# Reshaping a minibinder against a DUF2794 domain-containing protein

The starting design was an 81-residue minibinder aimed at a DUF2794 domain-containing protein from Brevundimonas. All structures and binding outcomes here were predicted from models, not measured.

Target: MSLDTSPDRPLAGPVFFDRRELDLVLRVYGRMVAQGEWRDYSVAGHKDFAEFAVFRRSGDAPLYRIEKRPALQAKQGQWAVIGEGGQILRRGRDLAQALRVFDARKFNVVE

Starting design: PRKRRVTVSIPGLKSPEVVVKPGKASLEYDGSKPGGSMEIELESEEDARDLALLAQELAAEAEEPEEDEPAFSLTFRWVDQ

Here is the predicted structure of the unmutated complex.
Amino acid sequence: MSLDTSPDRPLAGPVFFDRRELDLVLRVYGRMVAQGEWRDYSVAGHKDFAEFAVFRRSGDAPLYRIEKRPALQAKQGQWAVIGEGGQILRRGRDLAQALRVFDARKFNVVE
Amino acid sequence: PRKRRVTVSIPGLKSPEVVVKPGKASLEYDGSKPGGSMEIELESEEDARDLALLAQELAAEAEEPEEDEPAFSLTFRWVDQ
């Protein structure tokens, strides 16, 4: 059975990230910190979604939000990467694929 | 260095004192305050992951929060350095 077969549809609880999901997100975070792009972040779980949010130095408005909404997994996918102003940059069923939005454009000047 | 101020909020966690410190997997939690913050030195992202997993375990055992409150929240802020 996959992790999305949670038979607890009758039992609702807050949404959490699992260990692998946190590893994936924090690995991107570490890369972006090394590039000088990211600093502060938050992790939160709500009834319908969990989020990882990245902030400017002060943490006022998030630069990016990575949302997990399990109810959408059978539709457009449970993962969304959201930019400033609420713009959806990527949506999908696979976290690693959604996180690729942070690849090439941010690292092409390292060399 | 990577000193971080970590703010932890688990609104449904009412009475027991919970000791949880990063690096040694524990963080002191008063239980009488709606949330707390502490200054923590994190050595790796693995430490942050472990702290987040622990907060989620605590939130899973806590009472359900109010409608517009998260079940848990962690905020990691760089200390001015």

The binder's fifth strand ran alongside target strand residues R39 to G45, held by backbone hydrogen bonds. Its helix lay across target F16 and the target helix bearing R19, L22, D23 and Y29. Each mutant was built on the running best, initially this design. Residues are the binder's unless marked as the target's.

## R2W+K14T+R49E+W78P

Loop residues R2 and K14 made no lasting contact. Helix residue R49 formed a salt bridge with target D23 beside target R19, while strand residue W78 hydrogen-bonded to target Y29, R39 and D40.

These swaps yielded a binder predicted to grip less firmly than the running best. E49 paired with target R19 but sat near the like-charged D23. P78 lost the hydrogen bonds, a plausible cost since proline has no backbone NH.

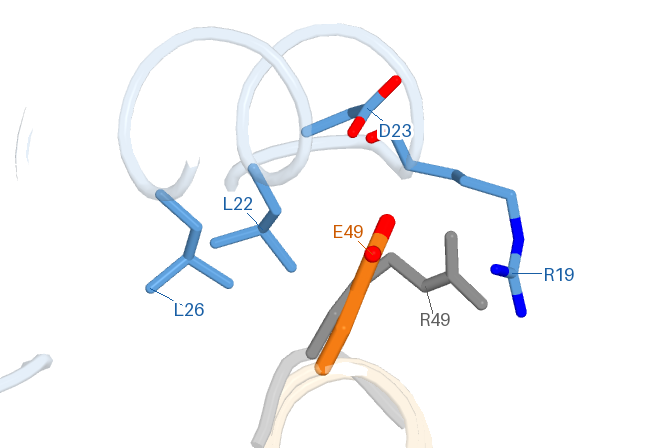
R49E beside target R19, L22, D23 and L26, with the old side chain gray, the new one orange and the target blue. Throughout, dashed lines are the polar contacts of just the one model drawn; the discussion ignores those that don't recur across predictions.

## E45D+A48V+A60F+E67R

In the helix, E45 touched target Y29, A48 grazed target L26 and Y41, and A60 met target F16. Loop residue E67 was unengaged.

The modelled interaction lost strength against the running best. V48 made closer contact, but D45 left target Y29, and both A59 and F60 came away from target F16. Phenylalanine may have been too bulky there.

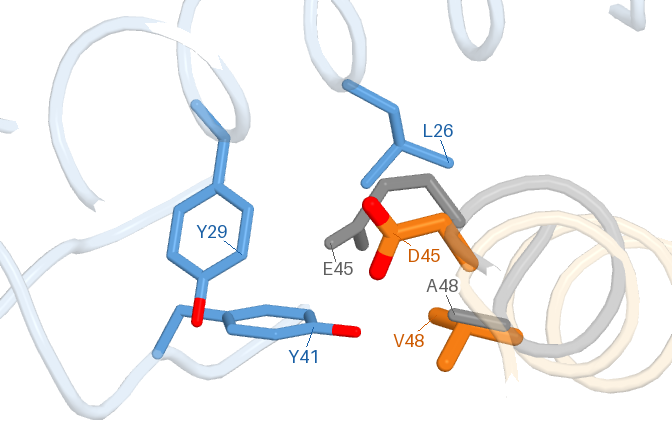
E45D and A48V near target L26, Y29 and Y41.

## A48S+E64D+A71V+F76M

A48 and loop residue E64 brushed the target. Strand residues A71 and F76 rested against target P14 and Y41, respectively.

This mutant was predicted to bind about as well as the running best, which stayed in place. V71 added target F16, M76 added target Y29 and D64 reached target K47. Contacts lost by R49 and W78 may have offset these gains.

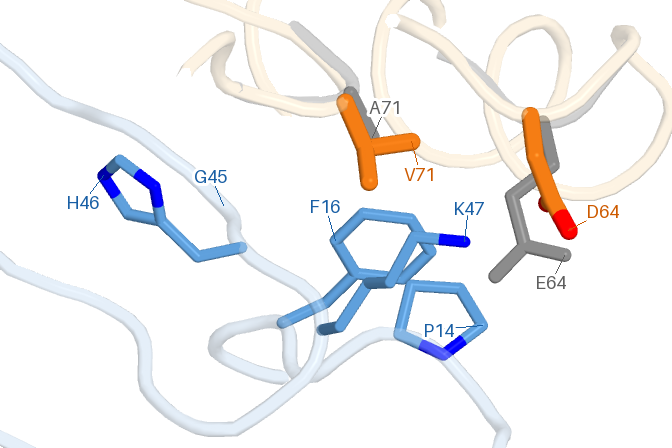
A71V and E64D with target P14, F16, G45 and K47.

## R4F+E41V+W78L+V79L

R4, on the first strand, only skimmed target Y29. W78 hydrogen-bonded to that tyrosine and touched target V33 and R39. E41 and V79 had no regular partners.

The mutant was computed to come out ahead, and all four swaps were carried forward. F4 settled against target Y29 and Y41, while L78 retained contact with target R39 and the backbone bond to D40. An aromatic ring probably suited the two tyrosines better than arginine, though no swap was tested alone.

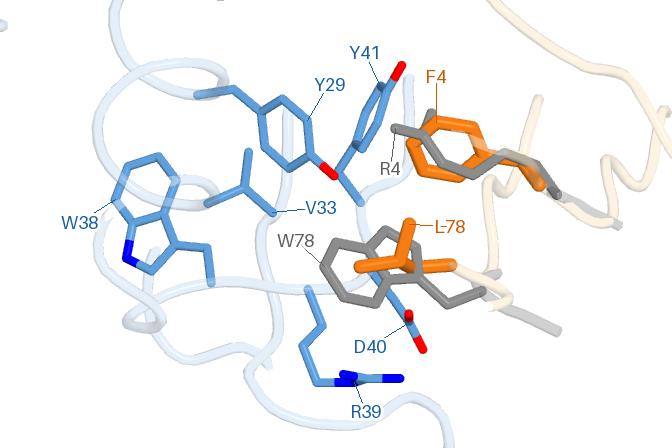
W78L and R4F among target Y29, V33, R39, D40 and Y41.

## E45Q+R49H+Q56S+L78N

E45 now touched target L26 and G30, R49 bridged to target D23, and L78 lay against target R39. Helix residue Q56 met target F16 and hydrogen-bonded to the target's F17 backbone.

The predicted grip was looser than the running best's. Q45 and N78 gained hydrogen bonds, but H49 lost the salt bridge and contact with target L22, and S56 lost the F17 bond. The shorter side chains probably covered this face less well.

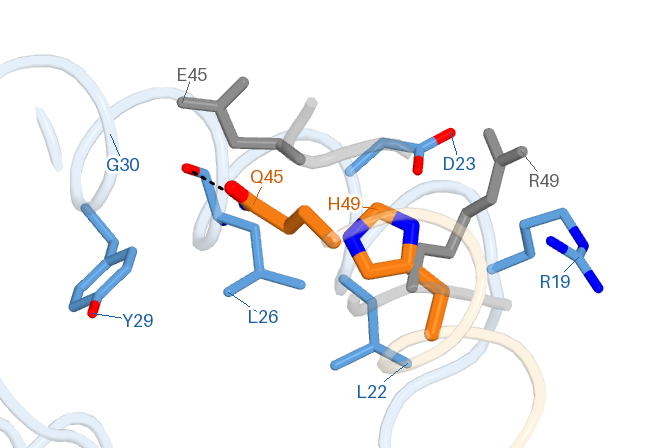
R49H and E45Q along target R19, L22, D23, L26 and G30.

## R49Y+Q56E+L74F+R77Y

R49 paired with target D23 and Q56 with the target's F17 backbone. On the strand, L74 made a backbone bond to target V43, and R77 touched target D40.

The interaction lost much of its predicted strength. Y49 hydrogen-bonded to target D23 and both strand swaps added contacts, yet E56 lost the F17 bond. Glutamate lacks glutamine's hydrogen-bond donor, which may explain part of the drop.

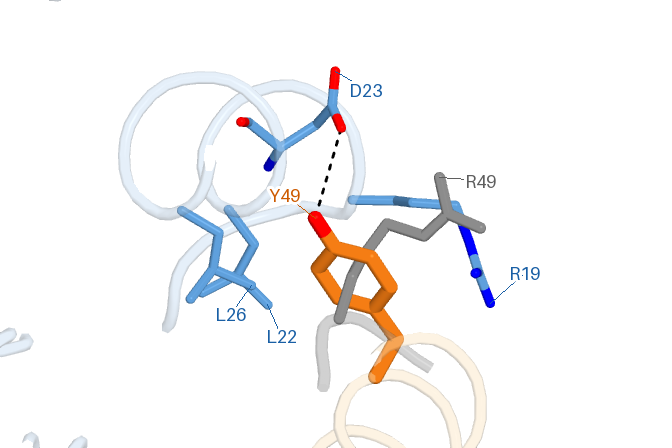
R49Y facing target R19, L22, D23 and L26.

## F4L+E64K+A71K+L74A

F4 lay against target Y29 and Y41, and E64 grazed target A12. A71 and L74 made backbone bonds to target G45 and V43.

Versus the running best, this mutant was expected to be far weaker. Both backbone bonds survived, but L4 scarcely reached the tyrosines and K64 found no partner. Losing the aromatic ring was a likely contributor.

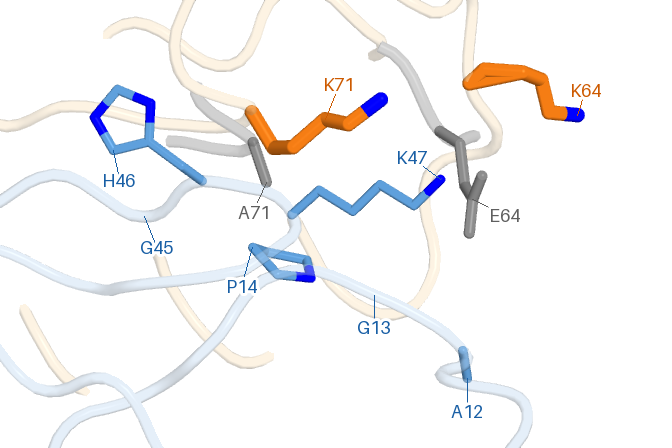
A71K and E64K near target A12, P14, G45 and K47.

## P16R+R49L+S73K+L74A

P16 had no stable contact, and R49 bridged to target D23 close to target R19. Strand residue S73 brushed target V43 and A44, while L74 bonded through its backbone.

The models placed this mutant ahead, making it the running best with all four swaps retained. L49 spread across target R19, L22, D23 and L26, K73 rested on target A44, and R2 hydrogen-bonded to the target's G30 backbone. Leucine plausibly suited the nonpolar patch while avoiding repulsion from either charge. L74A, shared with the previous mutant, evidently did not decide the outcome alone.

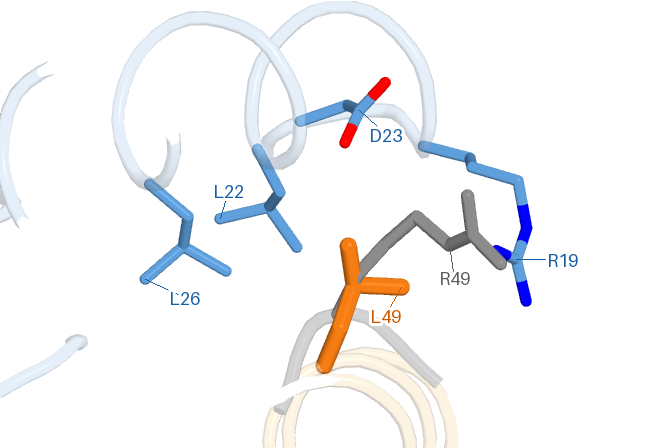
R49L against target R19, L22, D23 and L26.

## E45F+Q56V+A59P+D80E

E45 skimmed target G30, Q56 and A59 met target F16, and loop residue D80 formed a salt bridge with target R39.

The resulting binder was predicted to hold far less firmly than the running best. V56 lost the bond to target F17, P59 and A60 left target F16, and E80 lost the salt bridge. Proline may have distorted the helix.

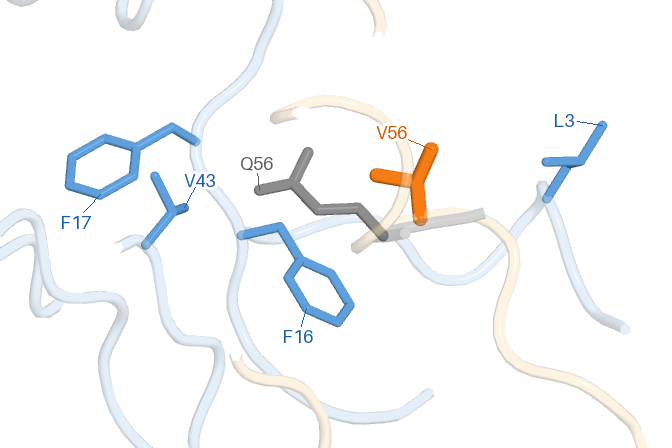
Q56V beside target F16 and F17.

## F4L+D50E+L53K+K73M

F4 touched target Y29 and Y41, and K73 target A44. In the helix, D50 bridged to target R19 while L53 covered target R19 and L22.

Computed binding weakened against the running best. E50 and M73 preserved their contacts, but L4 again fell short of the tyrosines. K53 left target L22 and put a positive charge beside R19, probably an additional penalty.

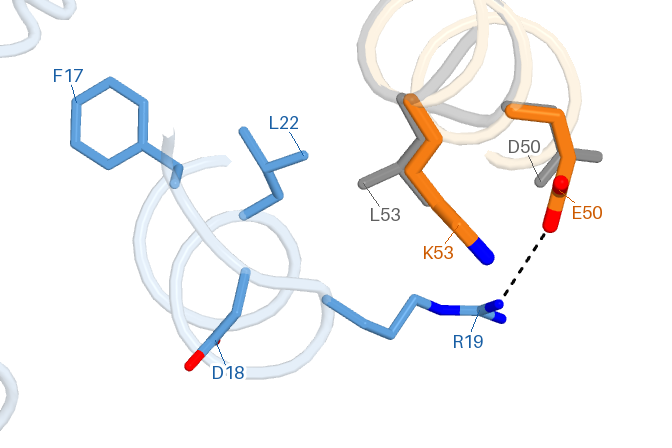
L53K and D50E around target R19 and L22.

## F4Y+K33E+E45D+T75I

F4 met target Y29 and Y41, and loop residue K33 was free. E45 and strand residue T75 made only glancing contacts.

This was probably a weaker binder than the running best, by prediction. Y4 kept both tyrosines, although R2 lost its bond to target G30 and L49 left target R19. The swapped residues' own contacts offered little explanation.

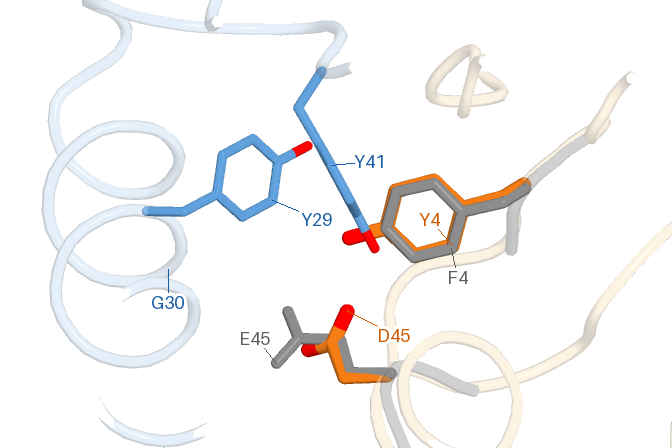
F4Y and E45D near target Y29, G30 and Y41.

## F4Y+D50R+A52V+A74V

F4 sat against target Y29 and Y41, and D50 paired with target R19. Helix residue A52 grazed target L22, and A74 bonded to the target's V43 backbone.

This mutant was expected to fall behind the running best. Y4 gained a hydrogen bond to target Y29, and V52 met target L22 and V43. However, R50 abandoned the salt bridge and R2 left target G30, losses that perhaps outweighed the gains.

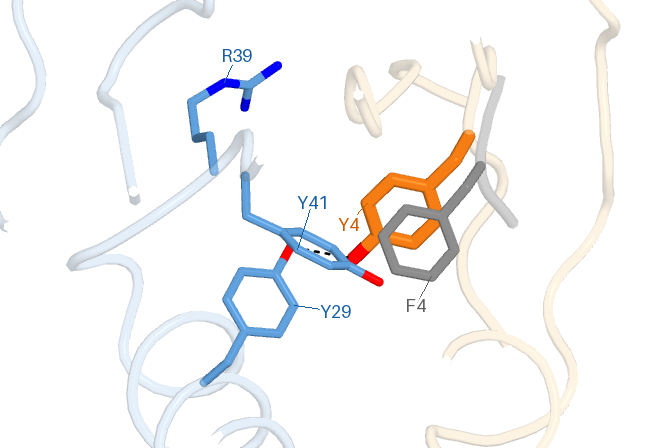
F4Y with target Y29, R39 and Y41.

## F4M+Q56W+K73L+D80Y

F4 touched target Y29 and Y41, Q56 bonded to target F17, K73 met target A44, and D80 bridged to target R39.

The modelled grip was much weaker than the running best's. M4 kept only target Y41, L73 loosened, and Y80 lost the bridge. W56 reached target P14 but gave up the F17 bond, and its bulk may have pushed A59 and A60 off target F16.

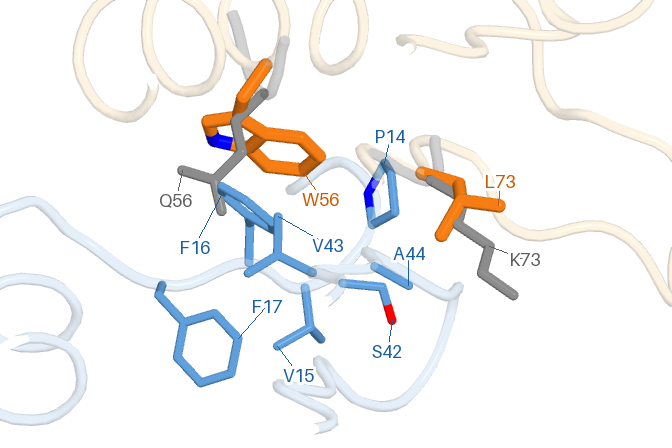
Q56W and K73L near target P14, F16, F17 and A44.

## A59H+E69H+A74M+L78Y

A59 touched target F16, and loop residue E69 brushed target H46. A74 and L78 made backbone bonds along the target strand.

Predicted binding fell far below the running best. H59 made little contact with target F16, Y78 lost the backbone bond to target R39, and R77 came near the like-charged target R57. Larger side chains may have crowded the interface, though these modest changes did not fully explain the drop.

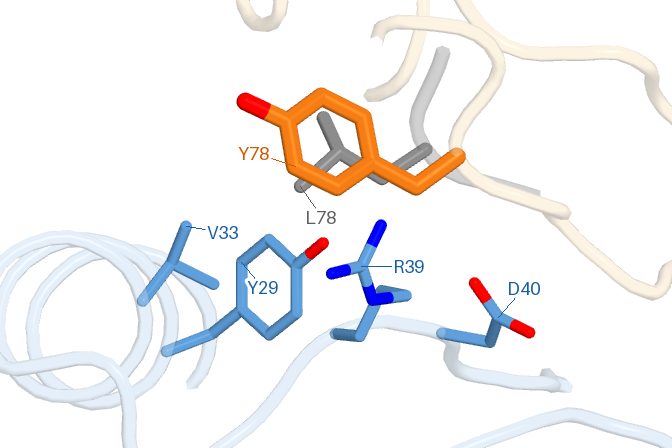
L78Y among target Y29, V33, R39 and D40.

## E45R+A60L+E69Y+R77L

E45 and E69 lay at the fringe, by target G30 and H46. A60 touched target F16, and R77 target D40.

Versus the running best, this mutant was computed to be much weaker. R45 bridged to target D23 but approached target R27, while L60 and L77 kept their partners. Repulsion at 45 and the loss of positive charge beside target D40 were possible causes.

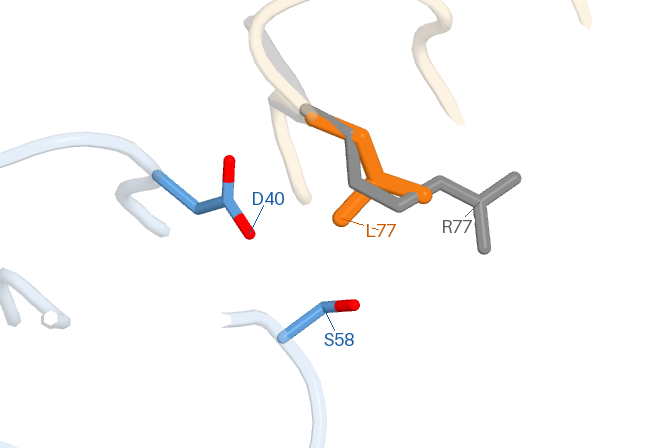
R77L next to target D40 and S58.

## R2Y+E45Q+L53F+F76W

R2 bonded to target G30 and touched V33, while E45 grazed the same glycine. L53 covered target R19 and L22, and F76 met target Y41.

The prediction put this mutant far behind the running best. Y2 lost target G30, whereas F53 added target D18, and W76 added target V43 and a hydrogen bond to Y41. The bigger rings may have fitted poorly despite touching more.

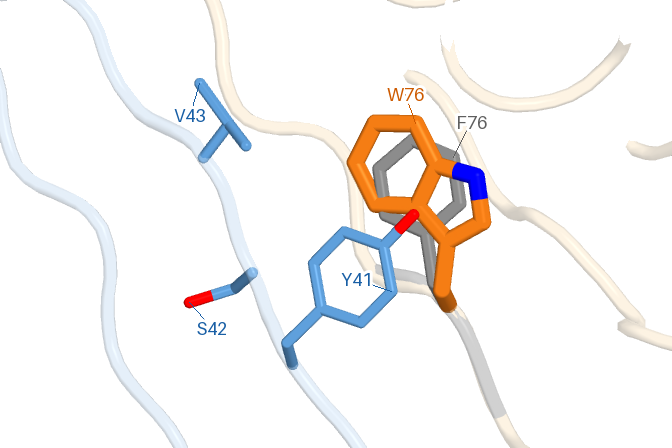
F76W along target Y41, S42 and V43.

## L49S+L53D+F72N+L78R

L49 and L53 covered the target helix around L22. Strand residue F72 nestled among target F16, V43, A44 and G45, and L78 touched target R39.

These swaps gave a binder expected to grip far less firmly than the running best. D53 bridged to target R19, and N72 and R78 gained hydrogen bonds, but the nonpolar contacts at 49, 53 and 72 largely vanished. Polar bonds apparently could not replace that buried surface.

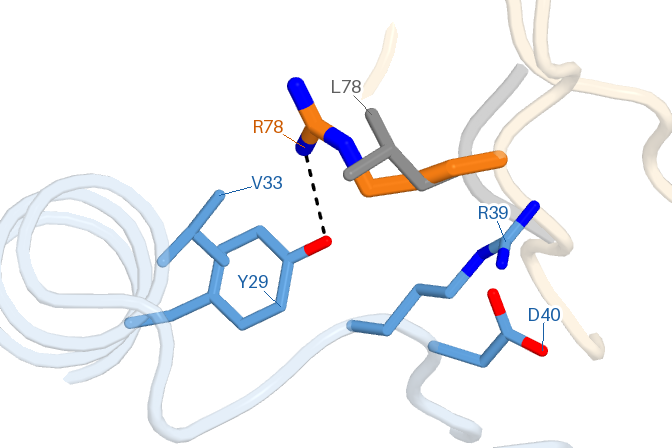
L78R with target Y29, V33, R39 and D40.

## Q56V+K73F+F76I+R77T

Q56 bonded to the target's F17 backbone. K73, F76 and R77 lay against target A44, Y41 and D40, respectively.

The modelled interaction weakened sharply against the running best. The strand kept its partners, but R2 left target G30 and V33. V56 lost the F17 bond, as had every replacement at 56, suggesting that this bond mattered.

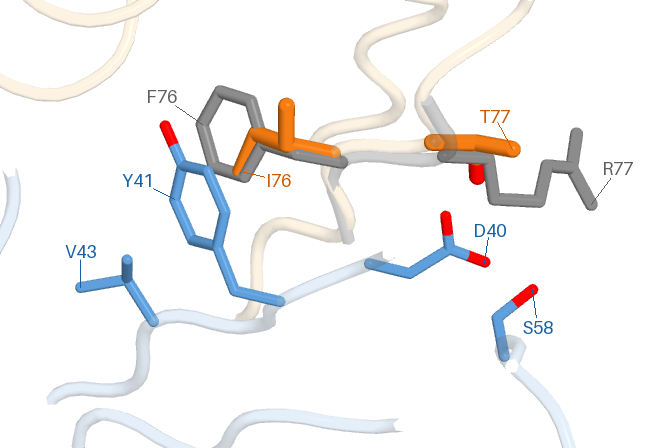
F76I and R77T beside target D40, Y41, V43 and S58.

## A59V+A74G+T75A+F76R

A59 touched target F16. A74 and F76 bonded to the target's V43 and Y41 backbones, with T75 in light contact between them.

This mutant was predicted to be far weaker than the running best, and its position on the target was too uncertain to assign contacts. Flexible glycine and a charge in place of F76 may have unsettled the pairing strand.

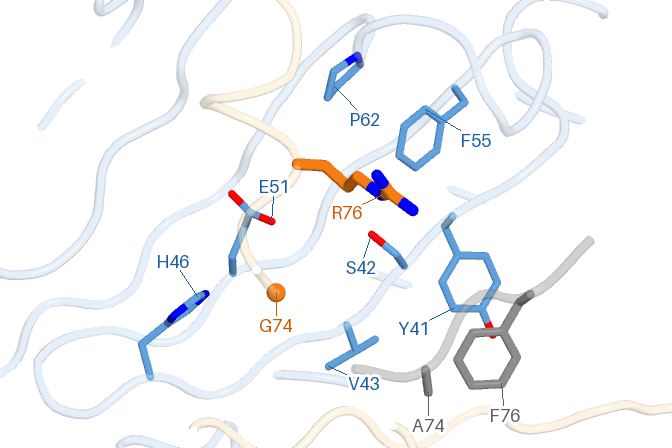
F76R and A74G, laid onto the earlier design's pose, near target Y41, S42 and V43.

## The final design

The overall best carried R4F+P16R+E41V+R49L+S73K+L74A+W78L+V79L. It was predicted to bind far better than the start, with a confidently modelled interface.

Final design: PRKFRVTVSIPGLKSREVVVKPGKASLEYDGSKPGGSMEIVLESEEDALDLALLAQELAAEAEEPEEDEPAFKATFRLLDQ

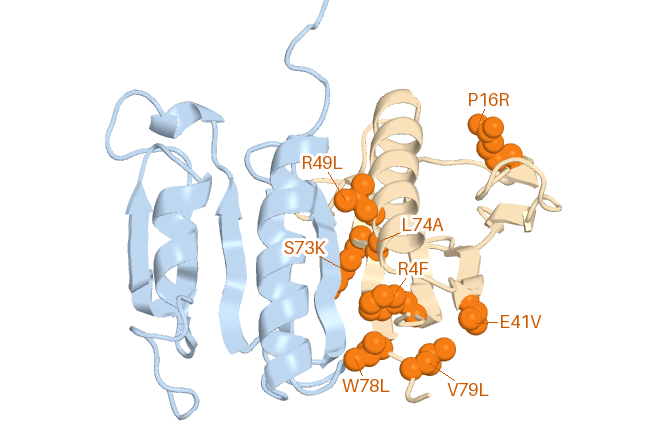
The final complex, with the target pale blue, the binder pale orange and side chains that differ from the start as orange spheres.

## What this target wants

Because swaps came in groups, these preferences are inferences. The predictions favored a binder strand that pairs with target R39 to G45 through the backbones of 71, 72, 74, 76 and 78. Phenylalanine at 72 and a nonpolar residue at 76 covered this surface, with R77 and D80 meeting target D40 and R39.

On the binder helix, they favored leucines at 49 and 53 over target L22, and an acid at 50 for target R19. Around target F16, they favored glutamine at 56, bonded to the F17 backbone, and small alanines at 59 and 60. Near the binder's N-terminus, phenylalanine at 4 suited target Y29 and Y41, and arginine at 2 reached target G30.

The predictions argued against proline in the contact helix or pairing strand, positive charge beside target R19, bulk at 56, 59 and 60, and trading nonpolar cover for polar bonds. Extra contacts alone were no guarantee of stronger predicted binding.